# Designing a minibinder for a Blastococcus XRE regulator

A surface rich in arginine and glutamine poses an awkward chemical problem. These side chains interact well with water, so a binder must compensate for the hydration it strips away while also fitting the nonpolar groups scattered among them. Our target, an XRE family transcriptional regulator from Blastococcus, presents such a surface, and we start with a 73-residue minibinder that lays two helices across it.

Every structure and every effect on binding described here is computed by a predictive model, not measured.

Target sequence: MGHFCGDRLRHARLAAGLTREDLAQRAGVRSADRIRDWERGAHAPQARYVPRLAAALGVDPVALYDVDPARPTLRVLRLARGLSLQQLAQLTGVPIMTCQRIEQGRGHRHDLTALNRVSRALGSPAGRQDA

Starting binder: MTVKEIKQEMRFVRQLLAYDMRELRRLLKAGSTSPDNLDHIKLTIHLIKEQAQNYGYLSEDLQEAKREEAAAQ

Computed backbone of the complex, before any changes:
């Protein structure tokens, strides 16, 4: 869940009437080959390109990921803001490996301060406790 | 990004890769086939793949940034 959807990228590009070269140029991506690779699902785009791609396509960056748009994951929220894990670590003061574990649901059990910092930085309520 | 900034980012990616590779070895040594452990192995492999792809992109960016800085001399 929360994986990048290359088909959604392709459909949004075609709906915008853009070639891959047009999109690469507008988003500041170094080559149309990267756009092709992302559309085929071979790779996901680096975080810094996600909001640029979304802006060039006129779509919400969350729409490029397989999540409920009303409830995006912390990872998708970070990517939608164009933040690398290192940038998130710098913003939050949370070590980069802890940021990665928090996004994957494995590091927050005993570090609620770190979870709260990450959630606040990304504009999400601190993870809900399950009933 | 400058050559210096790209090199620094590549160091962070190597740190993440090293961490994820240690995690994978630990999980495999434990030998558990519980659903949670199998999911953790799959997640760890996914993270390694993702960071290797990112490292490849940074390597391309580094070579281009080096050419750009040399041309500006």

Each round mutates the parent sequence, meaning the best design so far, and is judged against it. Target residues are always labelled as such; all others belong to the binder.

## Round 1: M1G and F12N

M1, at the binder's amino terminus, grazes target R48, while F12 in helix 1 rests against target Q86.

Predicted affinity decreases sharply, and the model cannot place the binder reliably. Both mutations remove nonpolar surface, but their effects cannot be separated here.

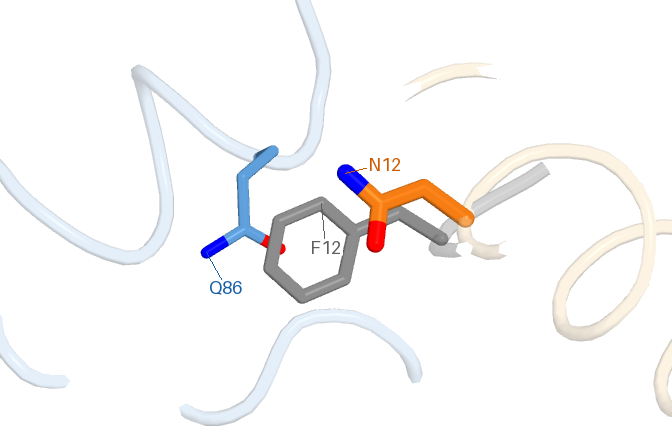
F12N beside target Q86, with the old side chain gray, the new one orange and target residues blue, as in all close-ups. Here and below, any dashes link polar atoms that lie close in one sampled model; the description keeps to bonds found in a majority of the models.

## Round 2: Y19Q and Q53H

Y19 in helix 1 lies against target M97 and hydrogen bonds to target R101. Q53 in helix 2 touches target H43 and hydrogen bonds to the backbone of target A42.

The variant is predicted to bind more weakly. Yet Q19 hydrogen bonds to target Q100, R101 and the M97 backbone, and H53 to target H43. New hydrogen bonds need not repay the cost of shedding water.

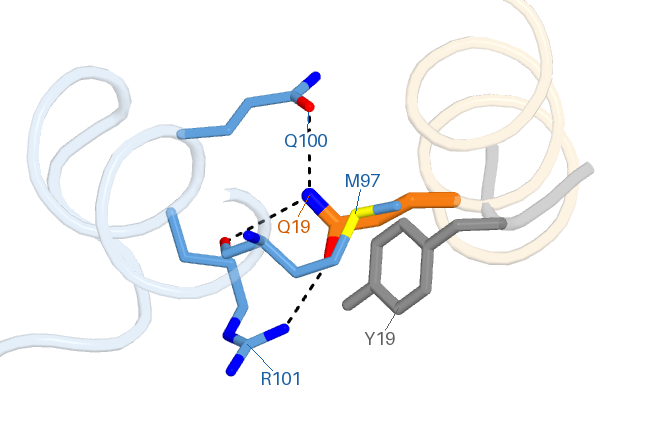
Y19Q with target M97, Q100 and R101.

## Round 3: Q53H

Now Q53, the neighbour of target A42 and H43, changes alone.

Predicted affinity is essentially unchanged, so the parent sequence stays. Histidine loses the backbone hydrogen bond but still leans on target H43. This points to Y19Q as the liability in round 2, perhaps because a ring covers target M97 better than an amide does.

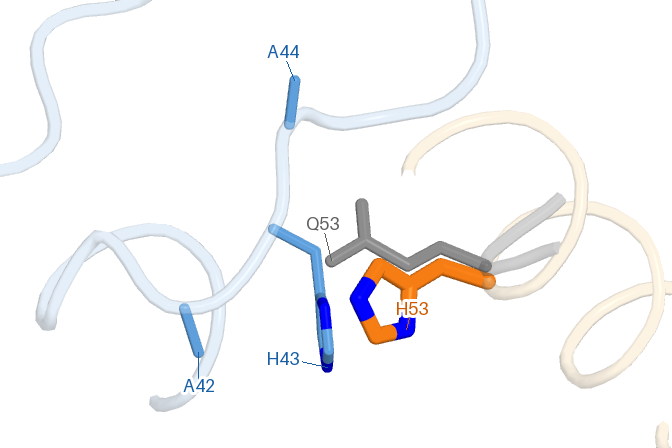
Q53H with target A42, H43 and A44.

## Round 4: Y57F

Y57 in helix 2 sits among target R34, W38, H43 and Q46. It hydrogen bonds to target W38 and, through its own backbone, to target R34.

The modelled interface deteriorates. Phenylalanine lacks only the hydroxyl, yet it loses the hydrogen bonding and touches just target R34 and H43. The hydroxyl probably holds the ring in place.

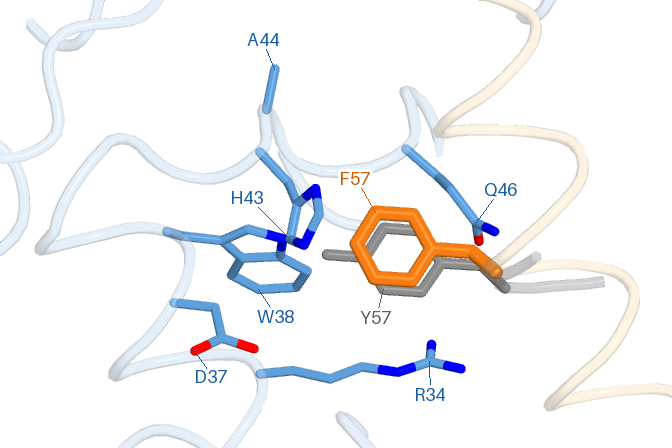
Y57F amid target R34, W38, H43 and Q46.

## Round 5: D20Y, N54Y and Y57L

D20 in helix 1 hydrogen bonds to target Q100, N54 in helix 2 does so to target Q46, and Y57 nestles beside target W38.

The combination is expected to hurt badly, and no dependable binding arrangement emerges. Losing Y57 plausibly contributes, given round 4, though either new tyrosine could also crowd the interface.

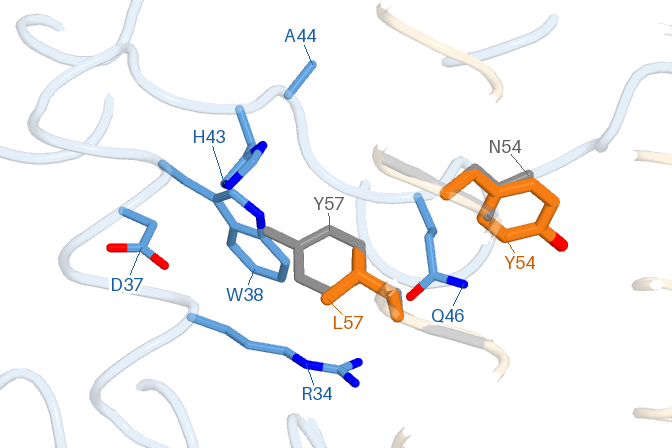
Y57L and N54Y, superimposed on the parent's pose, near target R34, W38, H43 and Q46.

## Round 6: L43H

L43 in helix 2 presses against target Q104.

The mutation is expected to make little difference and is not kept. Histidine preserves the contact, suggesting that this polar neighbour does not require leucine. Farther along the helix, E68 loses its salt bridge to target R30.

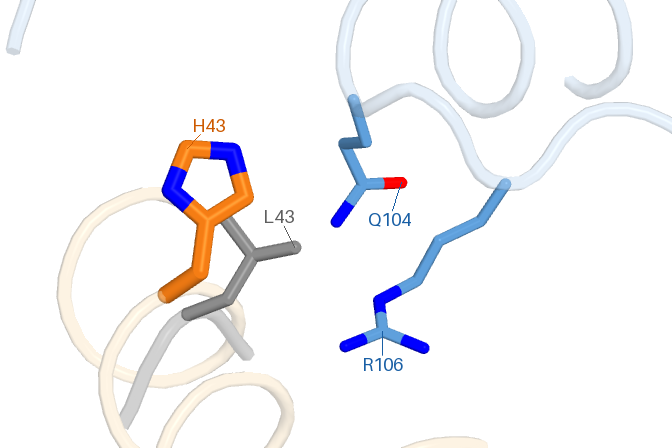
L43H with target Q104 and R106.

## Round 7: D36E

D36, early in helix 2, forms a salt bridge with target R106.

Predicted affinity holds about level, and the parent sequence stands. The longer glutamate finds no lasting partner, so this bridge may be worth little, as is common for ion pairs exposed to water.

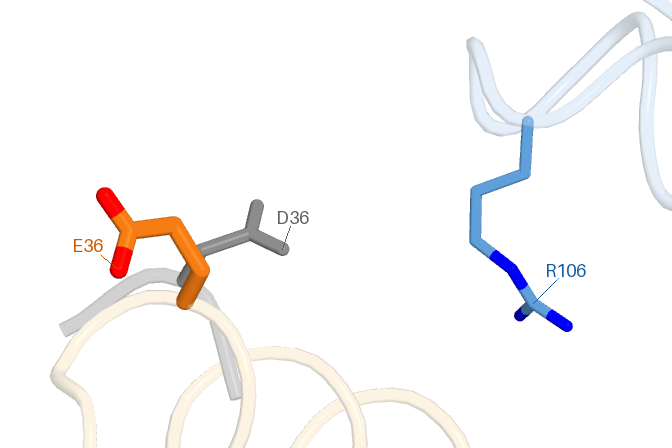
D36E with target R106.

## Round 8: F12L and E68P

F12 contacts target Q86, and E68, late in helix 2, pairs with target R30.

Binding is predicted to be much weaker, with the binder's placement uncertain. Proline removes a charge and can disrupt a helix, but the change at position 12 could also be responsible.

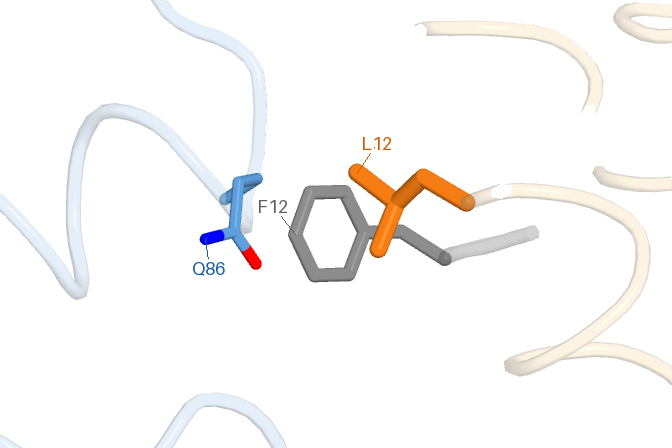
F12L with target Q86.

## Round 9: Y57T and D61E

Y57 lies by target W38. One helical turn away, D61 forms salt bridges with target R30, R34 and R48.

The modelled interface deteriorates severely, leaving no trustworthy contacts to inspect. Threonine probably cannot reach where tyrosine does, and a longer acid may fit the arginines poorly; neither effect is isolated.

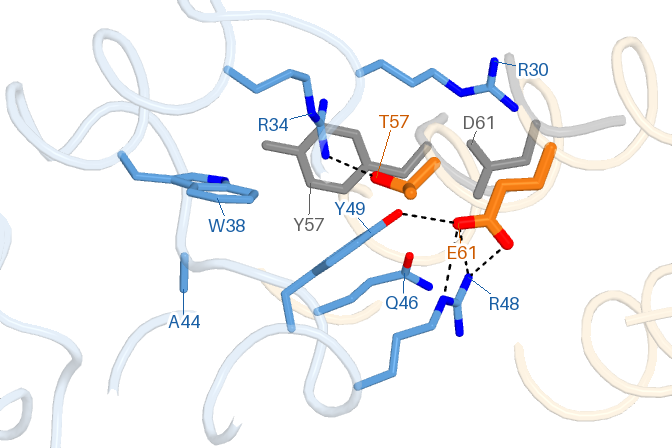
Y57T and D61E near target R30, R34, W38 and R48.

## Round 10: F12E

This time F12, against target Q86, is the only residue mutated.

Predicted affinity falls steeply, and the model settles on no convincing complex. One possible reason is the cost of burying a carboxylate where the neighbouring glutamine offers no countercharge.

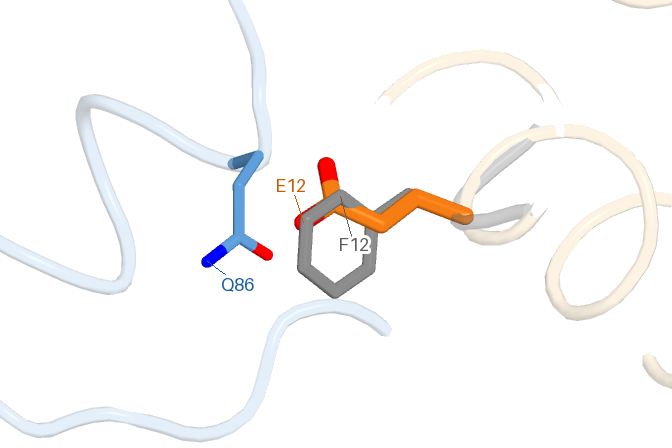
F12E, superimposed on the parent's pose, beside target Q86.

## Round 11: L43E

An acid replaces L43, the leucine touching target Q104.

Predicted affinity increases, and this variant becomes the parent sequence. E43 forms a salt bridge with target R106 and touches the target's M1. Since histidine made no real difference here, the negative charge is the likely advantage.

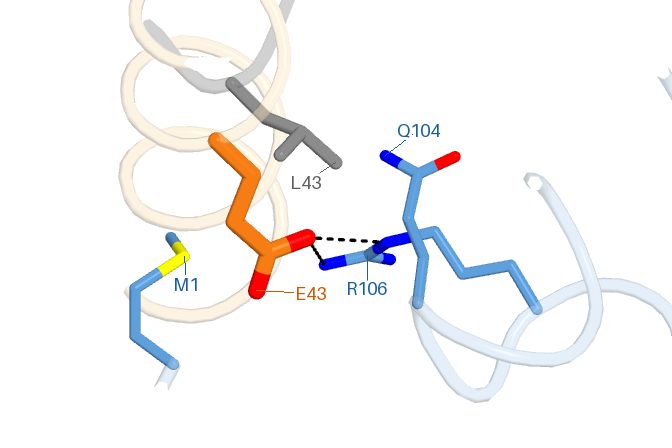
L43E with target M1, Q104 and R106.

## Round 12: Q53Y

Q53 still contacts target H43 and the backbone of target A42.

Tyrosine is predicted to bind about as well and is not adopted. It rests on target H43 without the backbone bond. Elsewhere, changes may offset each other: Y57 gains a hydrogen bond to target H43, for example, while E50 loses its salt bridge to target R75.

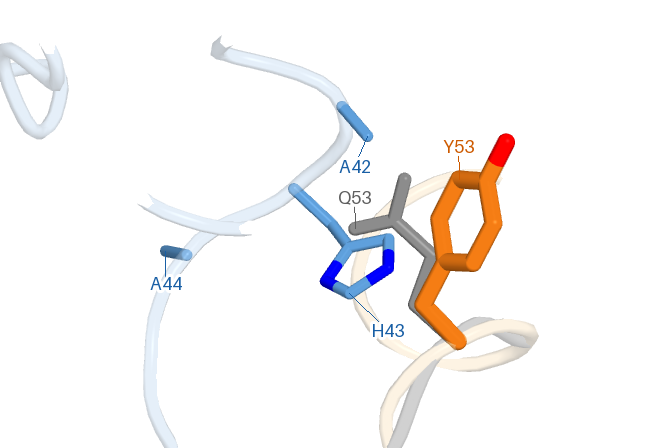
Q53Y with target A42, H43 and A44.

## Round 13: D39S, L47A and Q53N

Along helix 2, D39 brushes target R106, L47 covers target Q100 and Q104, and Q53 meets target A42 and H43.

Together these mutations are expected to hurt. N53 hydrogen bonds to target H43, but S39 has no stable partner, A47 scarcely reaches target Q104, and D36 and E43 both disengage from target R106. Lost packing and lost charge pairing may each contribute.

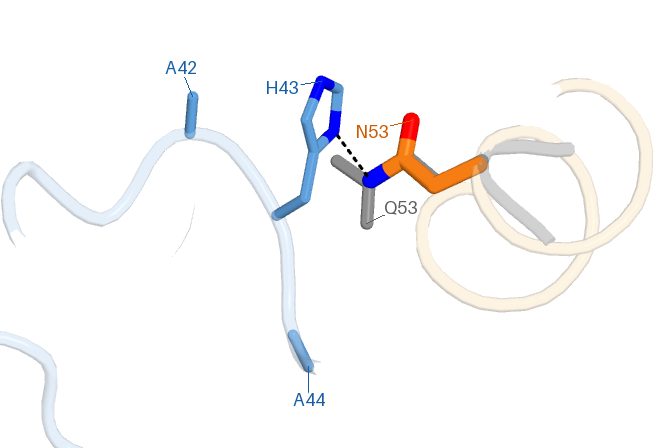
Q53N with target A42, H43 and A44.

## Round 14: D20N and L58Y

D20 hydrogen bonds to target Q100, while L58 in helix 2 only skims target Q46.

The modelled interface improves, and both mutations enter the parent sequence. N20 keeps the hydrogen bond, and Y58 lightly touches target Q46, R48 and S84. Among other shifts, E9 gains a hydrogen bond to target S84, F12 reaches target I96, and N54 loses its bond to target Q46. The binder may be settling differently, but neither mutation can take sole credit.

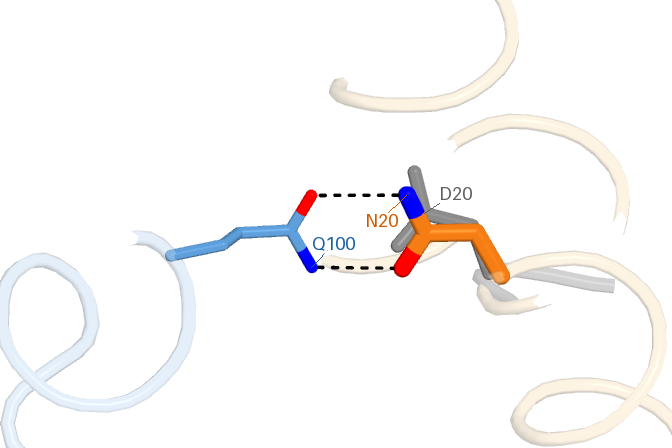
D20N with target Q100.

## Round 15: F12A, Q51H and Q53H

F12 now touches target Q86 and I96. In helix 2, Q51 hydrogen bonds to target Q100, and Q53 to target H43 and the target's A42 backbone.

This variant is predicted to bind more tightly, so all three mutations carry forward. A12 still meets target Q86, while H51 and H53 hydrogen bond to target Q100 and H43, respectively. E9 gains packing against target Q86, and L16 against target Q100.

Position 12 evidently needs no large ring in this background. Alanine might let helix 1 sit closer, although the histidines could equally explain the gain.

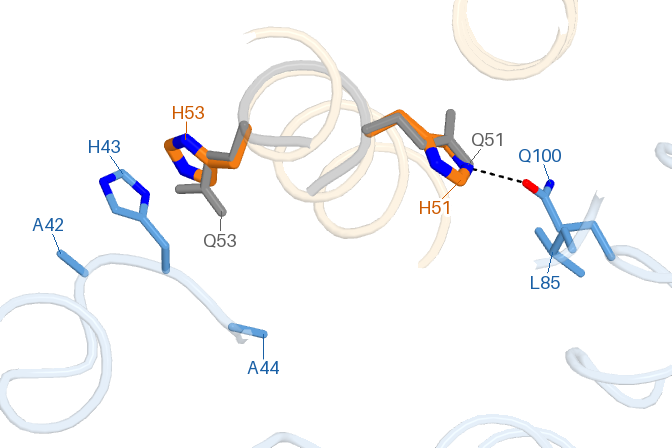
Q53H and Q51H with target A42, H43, L85 and Q100.

## Round 16: E23M

E23 in helix 1 has no persistent contact with the target.

Predicted affinity hardly moves, and the mutation is set aside. Methionine finds no steady partner either, which probably explains the indifference, although E43 gains a hydrogen bond to target Q104.

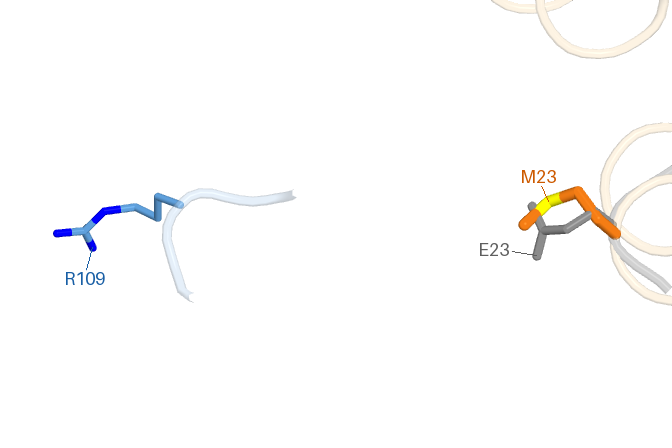
E23M with target R109.

## Round 17: E9H and L16W

In helix 1, E9 hydrogen bonds to target S84 and touches target Q86. L16 fits against target L85, I96 and Q100.

Predicted affinity decreases greatly. H9 retains only glancing contact. W16 additionally reaches target M97, but Y19 and L47 lose some packing and H51 loses its bond to target Q100. Tryptophan may wedge the surfaces apart, though losing E9 could matter too.

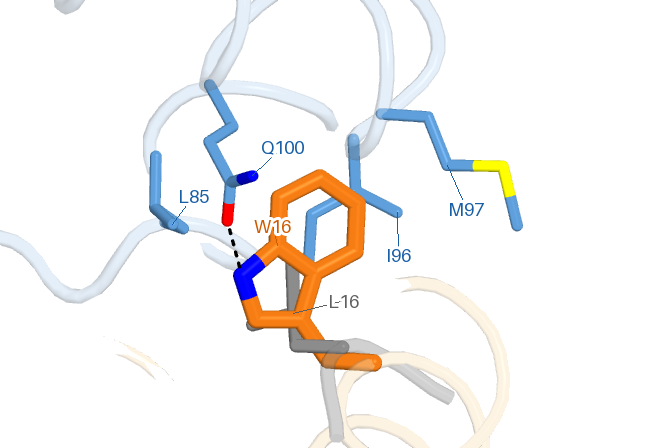
L16W with target L85, I96, M97 and Q100.

## Round 18: E9D and E68N

E9 engages target S84 and Q86, whereas E68 now just grazes target R30.

The pair is expected to weaken binding and is discarded. D9 hardly reaches its former partners, and N68 has no consistent contact. Aspartate may simply be too short, but the charge lost at position 68 cannot be excluded as a cause.

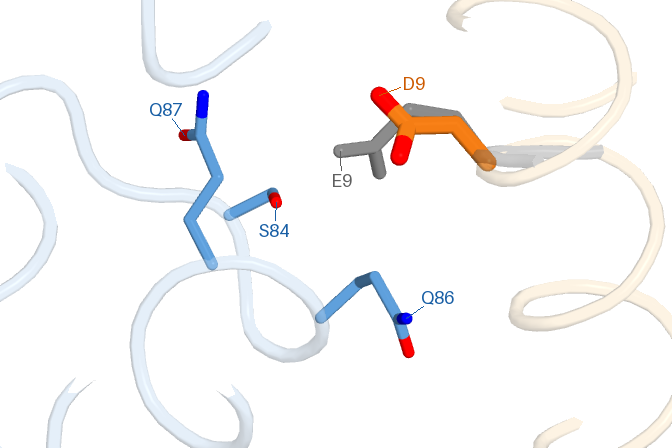
E9D with target S84, Q86 and Q87.

## What the predictions favor

The best design comes from round 15. It carries F12A, D20N, L43E, Q51H, Q53H and L58Y, has a confidently modelled interface, and is predicted to bind far more tightly than the starting binder.

Final binder: MTVKEIKQEMRAVRQLLAYNMRELRRLLKAGSTSPDNLDHIKETIHLIKEHAHNYGYYSEDLQEAKREEAAAQ

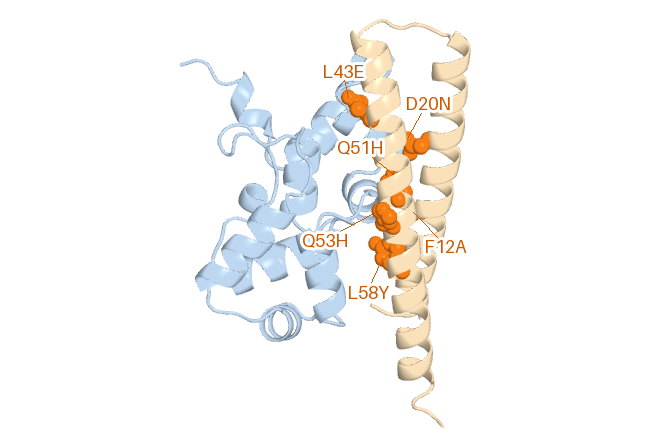
The final complex, with the target pale blue, the binder pale orange and side chains that differ from the start as orange spheres.

On helix 2, the predictions favor tyrosine at 57, whose ring and hydroxyl suit the pocket by target W38, and glutamate at 43, facing target R106. E50, E60 and D61 pair with other target arginines, and L47 covers target Q100 and Q104, though none is tested alone. Position 53 accepts glutamine, histidine or tyrosine.

On helix 1, mostly from combined mutations, the predictions favor glutamate's reach at 9, a medium-sized nonpolar side chain at 16 against target L85 and I96, and tyrosine at 19 over target M97. Target Q100 takes hydrogen bonding partners from both helices, N20 and H51. N20 is supported only together with Y58, and A12 only together with H51 and H53.

The clearest things to avoid are glutamate at 12 and loss of the hydroxyl at 57. Added bulk at 16, a shortened side chain at 47 and proline in helix 2 are also suspect, although each appears only alongside other mutations.